Antibody variants against an Enterococcus response regulator

The target is a response regulator transcription factor from Enterococcus, possibly just one domain of it: MRTEKILVVDDDAAVRRLIWKALQSTGILIYQSESIEKTKDIVSRVTFDLFILDDNLERDSDGYYLVQMIREKYPLVPIIFFSSKKEEEDIIAALEMGVDSYITKPFSLNVFKAQVIASLNRARMIRKQLNV

The starting antibody Fv, its heavy (HC) and light (LC) chains each numbered sequentially, is: VH: EVQLVQSGAEVKKPGESLKISCKGSGYLFIGFPMHWVRQAPGQRLEWMGSITPLTGVTAYNQKFKDRFVFSLDTSVSTAYLQISSLKAEDTAVYYCARANPGYLQYWGQGTTVTVSS VL: DIQMTQSPSSVSASVGDRVTITCSASQGIRYRLNWYQQKPGKAPKLLIYHARYLQSGVPSRFSGSGSGTDFTLTISSLQPEDFATYYCQYLSLSSGTFGGGTKLEIK

Co-folded model of the target and the binder:
Amino acid sequence: MRTEKILVVDDDAAVRRLIWKALQSTGILIYQSESIEKTKDIVSRVTFDLFILDDNLERDSDGYYLVQMIREKYPLVPIIFFSSKKEEEDIIAALEMGVDSYITKPFSLNVFKAQVIASLNRARMIRKQLNV
Amino acid sequence: EVQLVQSGAEVKKPGESLKISCKGSGYLFIGFPMHWVRQAPGQRLEWMGSITPLTGVTAYNQKFKDRFVFSLDTSVSTAYLQISSLKAEDTAVYYCARANPGYLQYWGQGTTVTVSS
Amino acid sequence: DIQMTQSPSSVSASVGDRVTITCSASQGIRYRLNWYQQKPGKAPKLLIYHARYLQSGVPSRFSGSGSGTDFTLTISSLQPEDFATYYCQYLSLSSGTFGGGTKLEIK
Repeated sequence: MRTEKILVVDDDAAVRRLIWKALQSTGILIYQSESIEKTKDIVSRVTFDLFILDDNLERDSDGYYLVQMIREKYPLVPIIFFSSKKEEEDIIAALEMGVDSYITKPFSLNVFKAQVIASLNRARMIRKQLNV
Repeated sequence: EVQLVQSGAEVKKPGESLKISCKGSGYLFIGFPMHWVRQAPGQRLEWMGSITPLTGVTAYNQKFKDRFVFSLDTSVSTAYLQISSLKAEDTAVYYCARANPGYLQYWGQGTTVTVSS
Repeated sequence: DIQMTQSPSSVSASVGDRVTITCSASQGIRYRLNWYQQKPGKAPKLLIYHARYLQSGVPSRFSGSGSGTDFTLTISSLQPEDFATYYCQYLSLSSGTFGGGTKLEIK
């Protein structure tokens, strides 16, 4: 079984460090990005098994631009939004615009880890069923 | 490049049936939902619904739930729209469109259907 | 159901003009608003997705703005090839409401 790779995109280094810490024991390779342009560069060179995105980067809701850029290349790979927005309509909009899961800040490290692993497990099952 | 190629124009009489095809190429067919959009002469675009190739799940605009059936043949990357018991008001151009979530990114050229006595 | 009200229904303008088209949702939809261009006898073409992002290959004179209920498509300097009908659209998991369209005619 090959080493899985996750890309974390958030302009807050403390958040990226907490996510890295939560996933440290999994053996998954964690790549980090703080910007849209760095994300485009990394995605052009590295294949990922899951994405964790903040909905706000350079402008409010710039995470949705990343979702669509990622979906063109990765129609089946899980995308998790990691956001401080808690309103029902924000969550609904994210899911309708292609996000698979929505995790609000602040968060439990253990709950977050479980959600990420569950998403990877489901993605592996889908790939196996499709023989890809 | 992504392309959606639809079957040719149809001229039909009321009560007949037809099946429009939409063949996708240049992308992973099972990775993107296919939508159907209708445009009657001089009218706005109408969303008819969608079908998800990965799961076969359909969503229909309530207006089109009765006589309109979406289907797929993933072995040839083709989506179908079947219309039964045709009526004069079914006269329209029918488009297929490949969706990214939340928007219709690529469109077929349209299939003109004329239903007349 | 969410209704989309688009205005004006038609506009006549000259090459080089700035043209603004508006679309209003009957309730808040965040950024779930798209803009399409349709030329006579042709399929619609995506211009703007998620209220403000340009689809690849769309000229930079097109821009979109707004969120919530009120949205705007702007053509900063009208060109002859921009003669078309423009549609806004809200697309959700269970509906895909289009606005009534705006026919742009060049004087």

Nothing here has been tested at the bench, and all structures and effects on binding are a model's predictions.

The first variant puts leucine in place of HC Phe32, in CDR-H1, and the predicted effect is negative. The phenylalanine rests against the target's Glu72 and Pro75, while leucine reaches only Pro75. The broad ring probably covers this patch better.

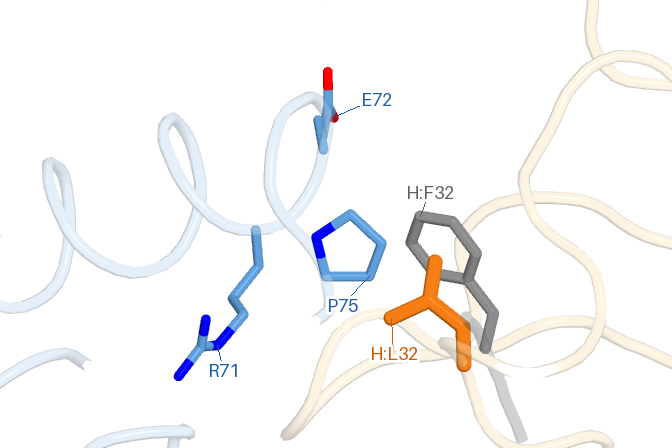
Leucine in place of HC Phe32 near target Arg71, Glu72 and Pro75, with the old side chain gray, the new one orange and target residues blue. Only one of the repeated predictions is pictured each time, with dashes for its possible hydrogen bonds; the text follows the consensus of the predictions, so the two can differ.

Histidine in place of LC Tyr49, a framework residue, has a negative predicted effect. Either ring lies against target Gln68, but elsewhere LC Arg32 loses contact with target Met97 and LC Tyr53 loses its hydrogen bond to target Asp62. The larger tyrosine may help position the neighboring loops.

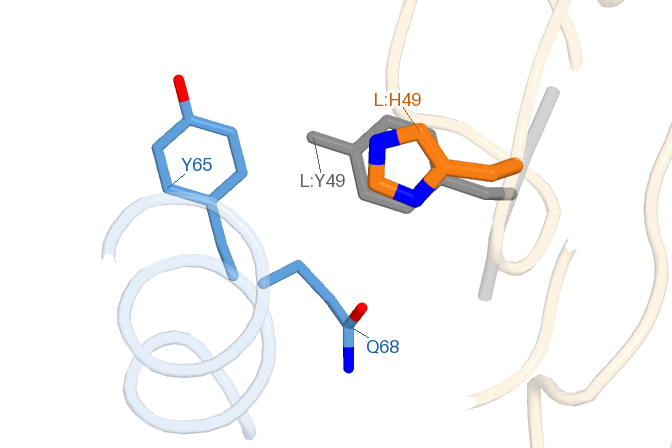
Histidine in place of LC Tyr49, with target Tyr65 and Gln68.

With proline in place of HC Phe32 and asparagine in place of LC Arg30, the predicted effect is negative. Proline, like leucine, keeps only target Pro75. In CDR-L1, the arginine forms a salt bridge with target Asp90 and touches Glu89 and Ala93, whereas the short, neutral asparagine retains just Ala93. LC Arg32 also loses its salt bridge to target Glu89. New contacts from HC Asn100 to target Gln68 and Arg71 apparently do not compensate, though the two mutations cannot be judged separately.

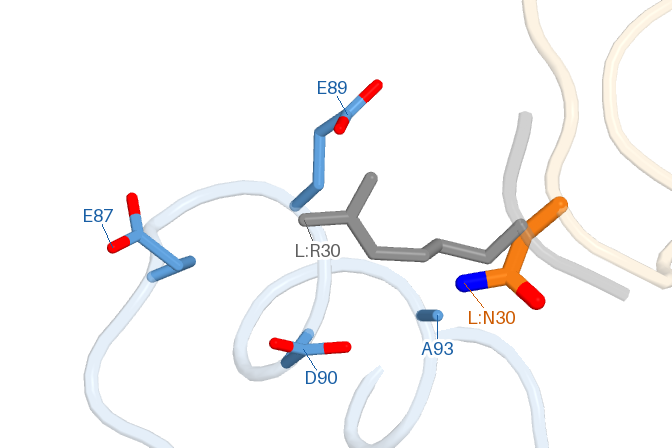
Asparagine in place of LC Arg30, with target Glu87, Glu89, Asp90 and Ala93.

Arginine in place of HC Gln105, in CDR-H3, comes out neutral in the prediction. Both side chains only graze target Glu72, so the added positive charge yields no salt bridge. HC Tyr106 gains a hydrogen bond to that glutamate without shifting the outcome, and the starting design remains the running best.

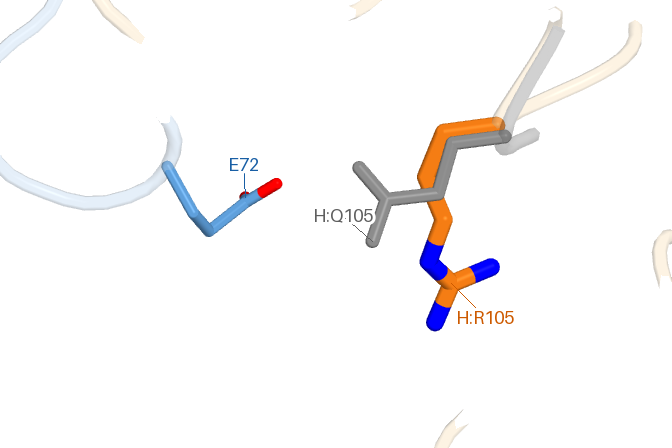
Arginine in place of HC Gln105, with target Glu72.

The predicted effect of valine in place of LC Ile29 is also neutral. This CDR-L1 isoleucine only brushes target Glu89, and valine makes no lasting contact, so there seems little to lose. The isoleucine stays.

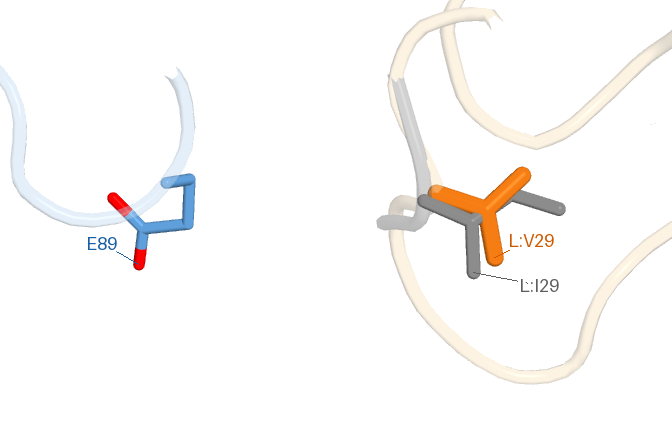
Valine in place of LC Ile29, with target Glu89.

For aspartate in place of LC Ser92, in CDR-L3, the predicted effect is negative. Serine sits at the fringe of target Glu96, and aspartate has no stable contact. LC Arg32 also parts from target Ala93, and the bond from LC Tyr53 to target Asp62 disappears. Repulsion between the new carboxylate and this acidic surface is a plausible cause.

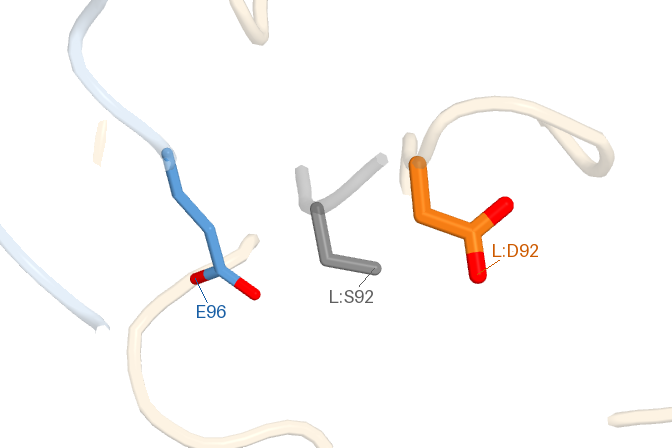
Aspartate in place of LC Ser92, with target Glu96.

Isoleucine in place of LC Arg32 gives a negative predicted effect. This CDR-L1 arginine forms salt bridges with target Glu89 and Glu96 while lying along Ala93 and Met97. Isoleucine keeps only the methionine, and LC Arg30 loses touch with target Glu89. The site appears to need both arginine's reach and its charge.

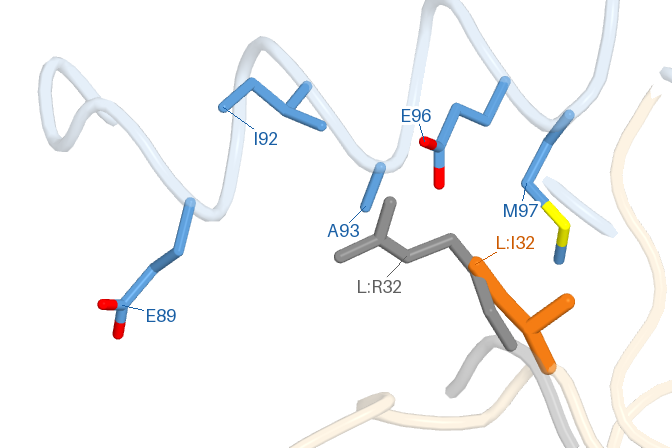
Isoleucine in place of LC Arg32, with target Glu89, Ile92, Ala93, Glu96 and Met97.

Methionine in place of LC Gly28 comes together with threonine in place of LC Tyr31, and the predicted effect is negative. The glycine skims target Glu89 and the tyrosine leans on target Ser61, but neither replacement holds a contact. Losses spread to the pairings of LC Arg32 with target Glu89, LC Tyr53 with target Asp62 and LC Leu93 with target Glu96. Either mutation could be unsettling CDR-L1.

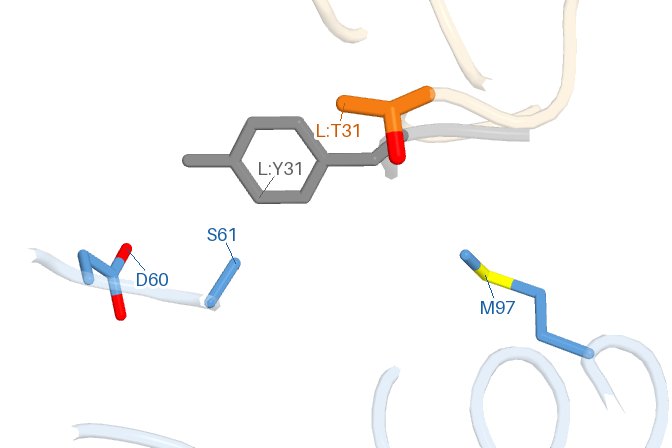
Threonine in place of LC Tyr31, with target Asp60, Ser61 and Met97.

Glycine in place of HC Leu28, combined with tyrosine in place of HC Arg98, has a strongly negative predicted effect. The model cannot place this antibody on the target with confidence, so there are no new contacts to read. Beforehand, the leucine makes only glancing contact with target Pro75, while the CDR-H3 arginine forms a salt bridge with target Glu72. Losing that bridge is the likelier cause, but neither mutation is tested alone.

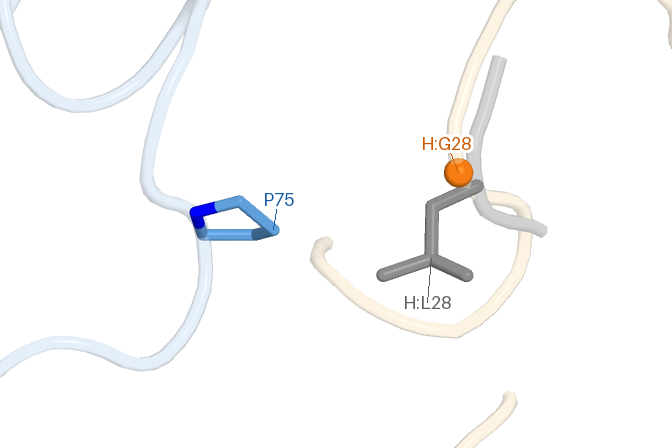
Glycine in place of HC Leu28, with target Pro75.

Glycine in place of HC Tyr103, in CDR-H3, leaves predicted binding about where it was. The tyrosine's hydrogen bond and packing with target Gln68 vanish, and HC Pro101 loses its backbone bond to Gln68 and its contact with target Gly98. In exchange, HC Leu28, Phe32 and Pro101 settle against target Pro75, Arg71 and Val67, respectively. The gains may offset the losses, and the running best is unchanged.

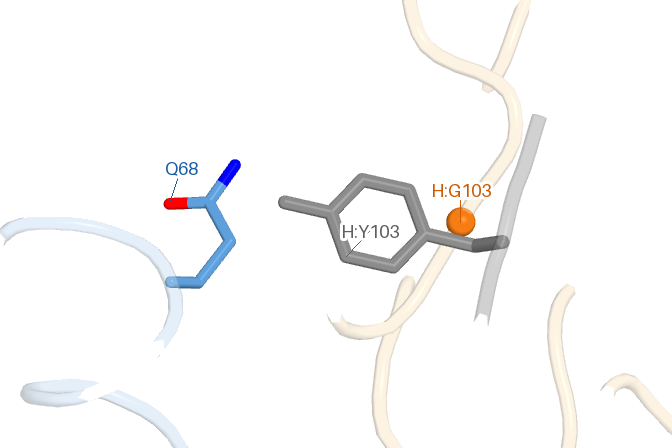
Glycine in place of HC Tyr103, with target Gln68.

When aspartate goes in place of LC Tyr31, the predicted effect is negative. The contact with target Ser61 is gone with nothing to replace it, and LC Tyr53 again loses its bond to target Asp62. A short, acidic side chain is probably a poor match for a loop carrying the target's Asp60.

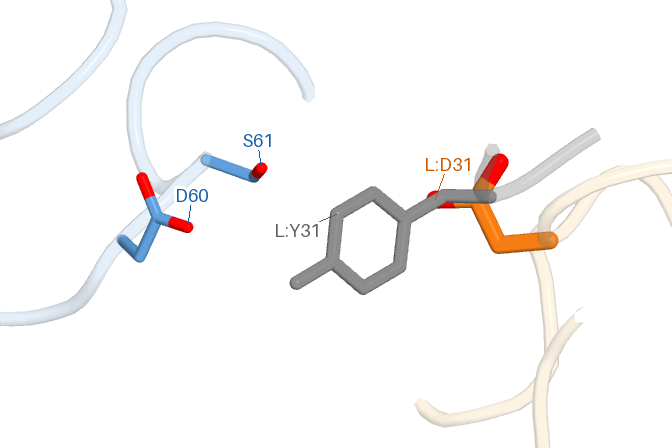
Aspartate in place of LC Tyr31, with target Asp60 and Ser61.

Phenylalanine in place of LC Tyr53, in CDR-L2, has a positive predicted effect and becomes the running best. Removing the hydroxyl gives up the hydrogen bond to target Asp62, but the ring still sits against target Tyr65. LC Arg30 gains a salt bridge to target Glu87, and LC Arg52 a hydrogen bond to target Ser61. The ring seems to be the useful part, which suggests that losing the Asp62 bond does not by itself explain the earlier setbacks.

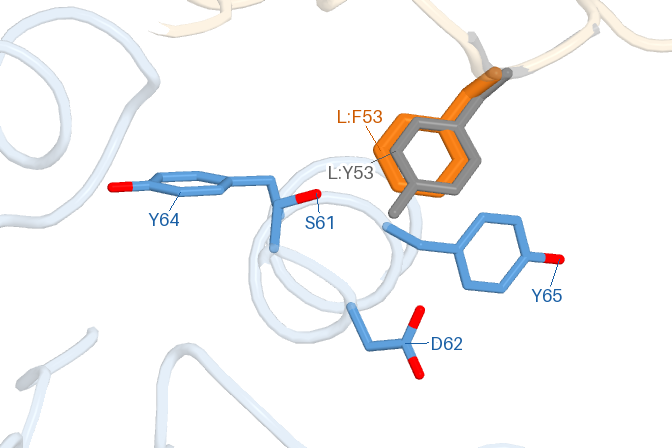
Phenylalanine in place of LC Tyr53, with target Ser61, Asp62, Tyr64 and Tyr65.

On that background, alanine in place of HC Gln105 and isoleucine in place of LC Tyr31 together give a positive predicted effect, and both are carried forward. In the running best, the tyrosine hydrogen-bonds to target Asp60 and touches Ser61 and Met97. Isoleucine instead nestles against target Tyr64 and Met97, a nonpolar fit that threonine and aspartate did not make. Alanine drops the glutamine's faint contacts with target Gln68 and Glu72. Meanwhile HC Phe32 and Tyr106 close against Glu72, the latter with a hydrogen bond, and LC Arg52 lets go of target Ser61. The gain could come from either mutation or both.

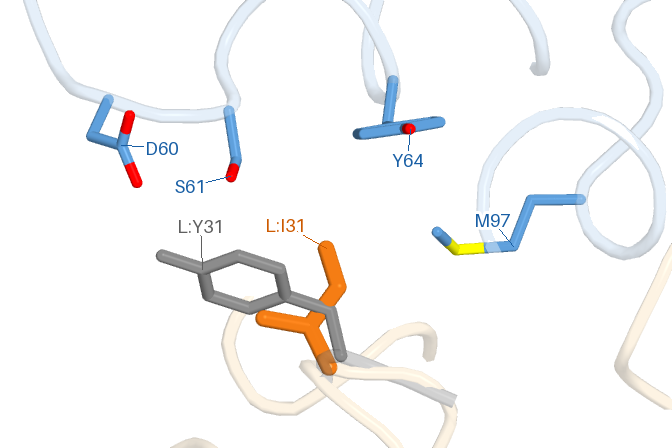
Isoleucine in place of LC Tyr31, with target Asp60, Ser61, Tyr64 and Met97.

Asparagine in place of LC His50, in CDR-L2, is neutral in its predicted effect. Histidine touches target Gln68 and Met97, and asparagine keeps only Met97. HC Tyr103 loses its hydrogen bond to target Gln68 while LC Phe53 picks up target Tyr64, perhaps an even trade. The running best keeps its histidine.

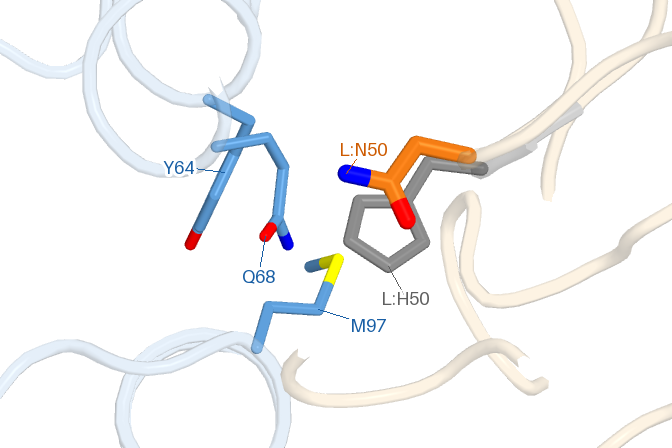
Asparagine in place of LC His50, with target Tyr64, Gln68 and Met97.

With isoleucine in place of HC Tyr103, the predicted effect is positive, and the variant becomes the running best. Isoleucine stays against target Gln68 but cannot hydrogen-bond to it, and HC Asn100 moves in to do so. LC Phe53 gains target Tyr64, while HC Pro101 loses its backbone bond to Gln68 and LC His50 loses contact with it. Since glycine here was neutral, the tyrosine looks dispensable, and isoleucine may help by keeping the packing while leaving room for the asparagine.

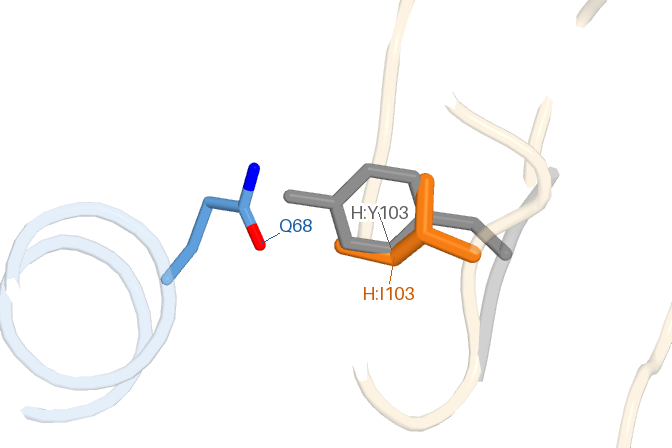
Isoleucine in place of HC Tyr103, with target Gln68.

That variant is the best overall, carrying HC Ile103, HC Ala105, LC Ile31 and LC Phe53. Its predicted binding is far better than that of the start, and its interface is modelled with confidence.

Its sequence is: VH: EVQLVQSGAEVKKPGESLKISCKGSGYLFIGFPMHWVRQAPGQRLEWMGSITPLTGVTAYNQKFKDRFVFSLDTSVSTAYLQISSLKAEDTAVYYCARANPGILAYWGQGTTVTVSS VL: DIQMTQSPSSVSASVGDRVTITCSASQGIRIRLNWYQQKPGKAPKLLIYHARFLQSGVPSRFSGSGSGTDFTLTISSLQPEDFATYYCQYLSLSSGTFGGGTKLEIK

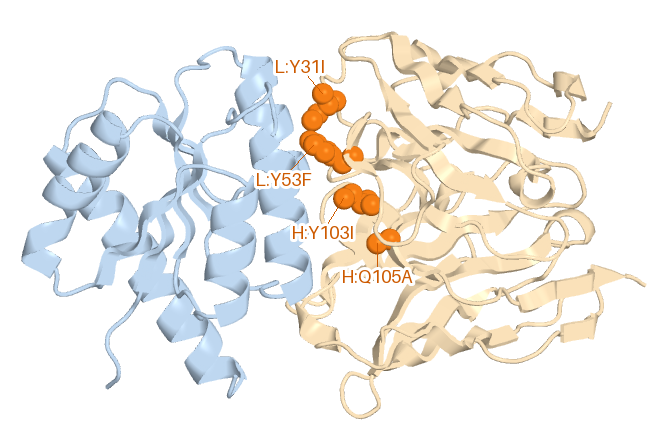
The final complex, with the target pale blue, the binder pale orange and the side chains that differ from the start as orange spheres.

For this target, the predictions favor long, positively charged side chains facing the acidic residues. In the final design, LC Arg30 pairs with target Glu87 and Asp90, LC Arg32 with target Glu96, and HC Arg98 with target Glu72. Only LC Arg32 is tested alone, so its case is the clearest. LC Arg52 also pairs with target Asp62, despite the nearby like charge of target Arg59, but is never varied.

Between these charges, the predictions favor nonpolar packing: phenylalanine at LC 53 against target Tyr64 and Tyr65, isoleucine at HC 103 against target Gln68, and, with less certainty, isoleucine at LC 31 against target Tyr64 and Met97. They also favor keeping the large rings of HC Phe32, over target Arg71, Glu72 and Pro75, and LC Tyr49, beside target Gln68. They disfavor shrinking those rings, removing the bridging arginines, or putting aspartate at LC 31 or LC 92. Extra positive charge at the margin, as at HC 105, brings no predicted gain, and a tyrosine's hydrogen bond can be worth giving up when the packing survives.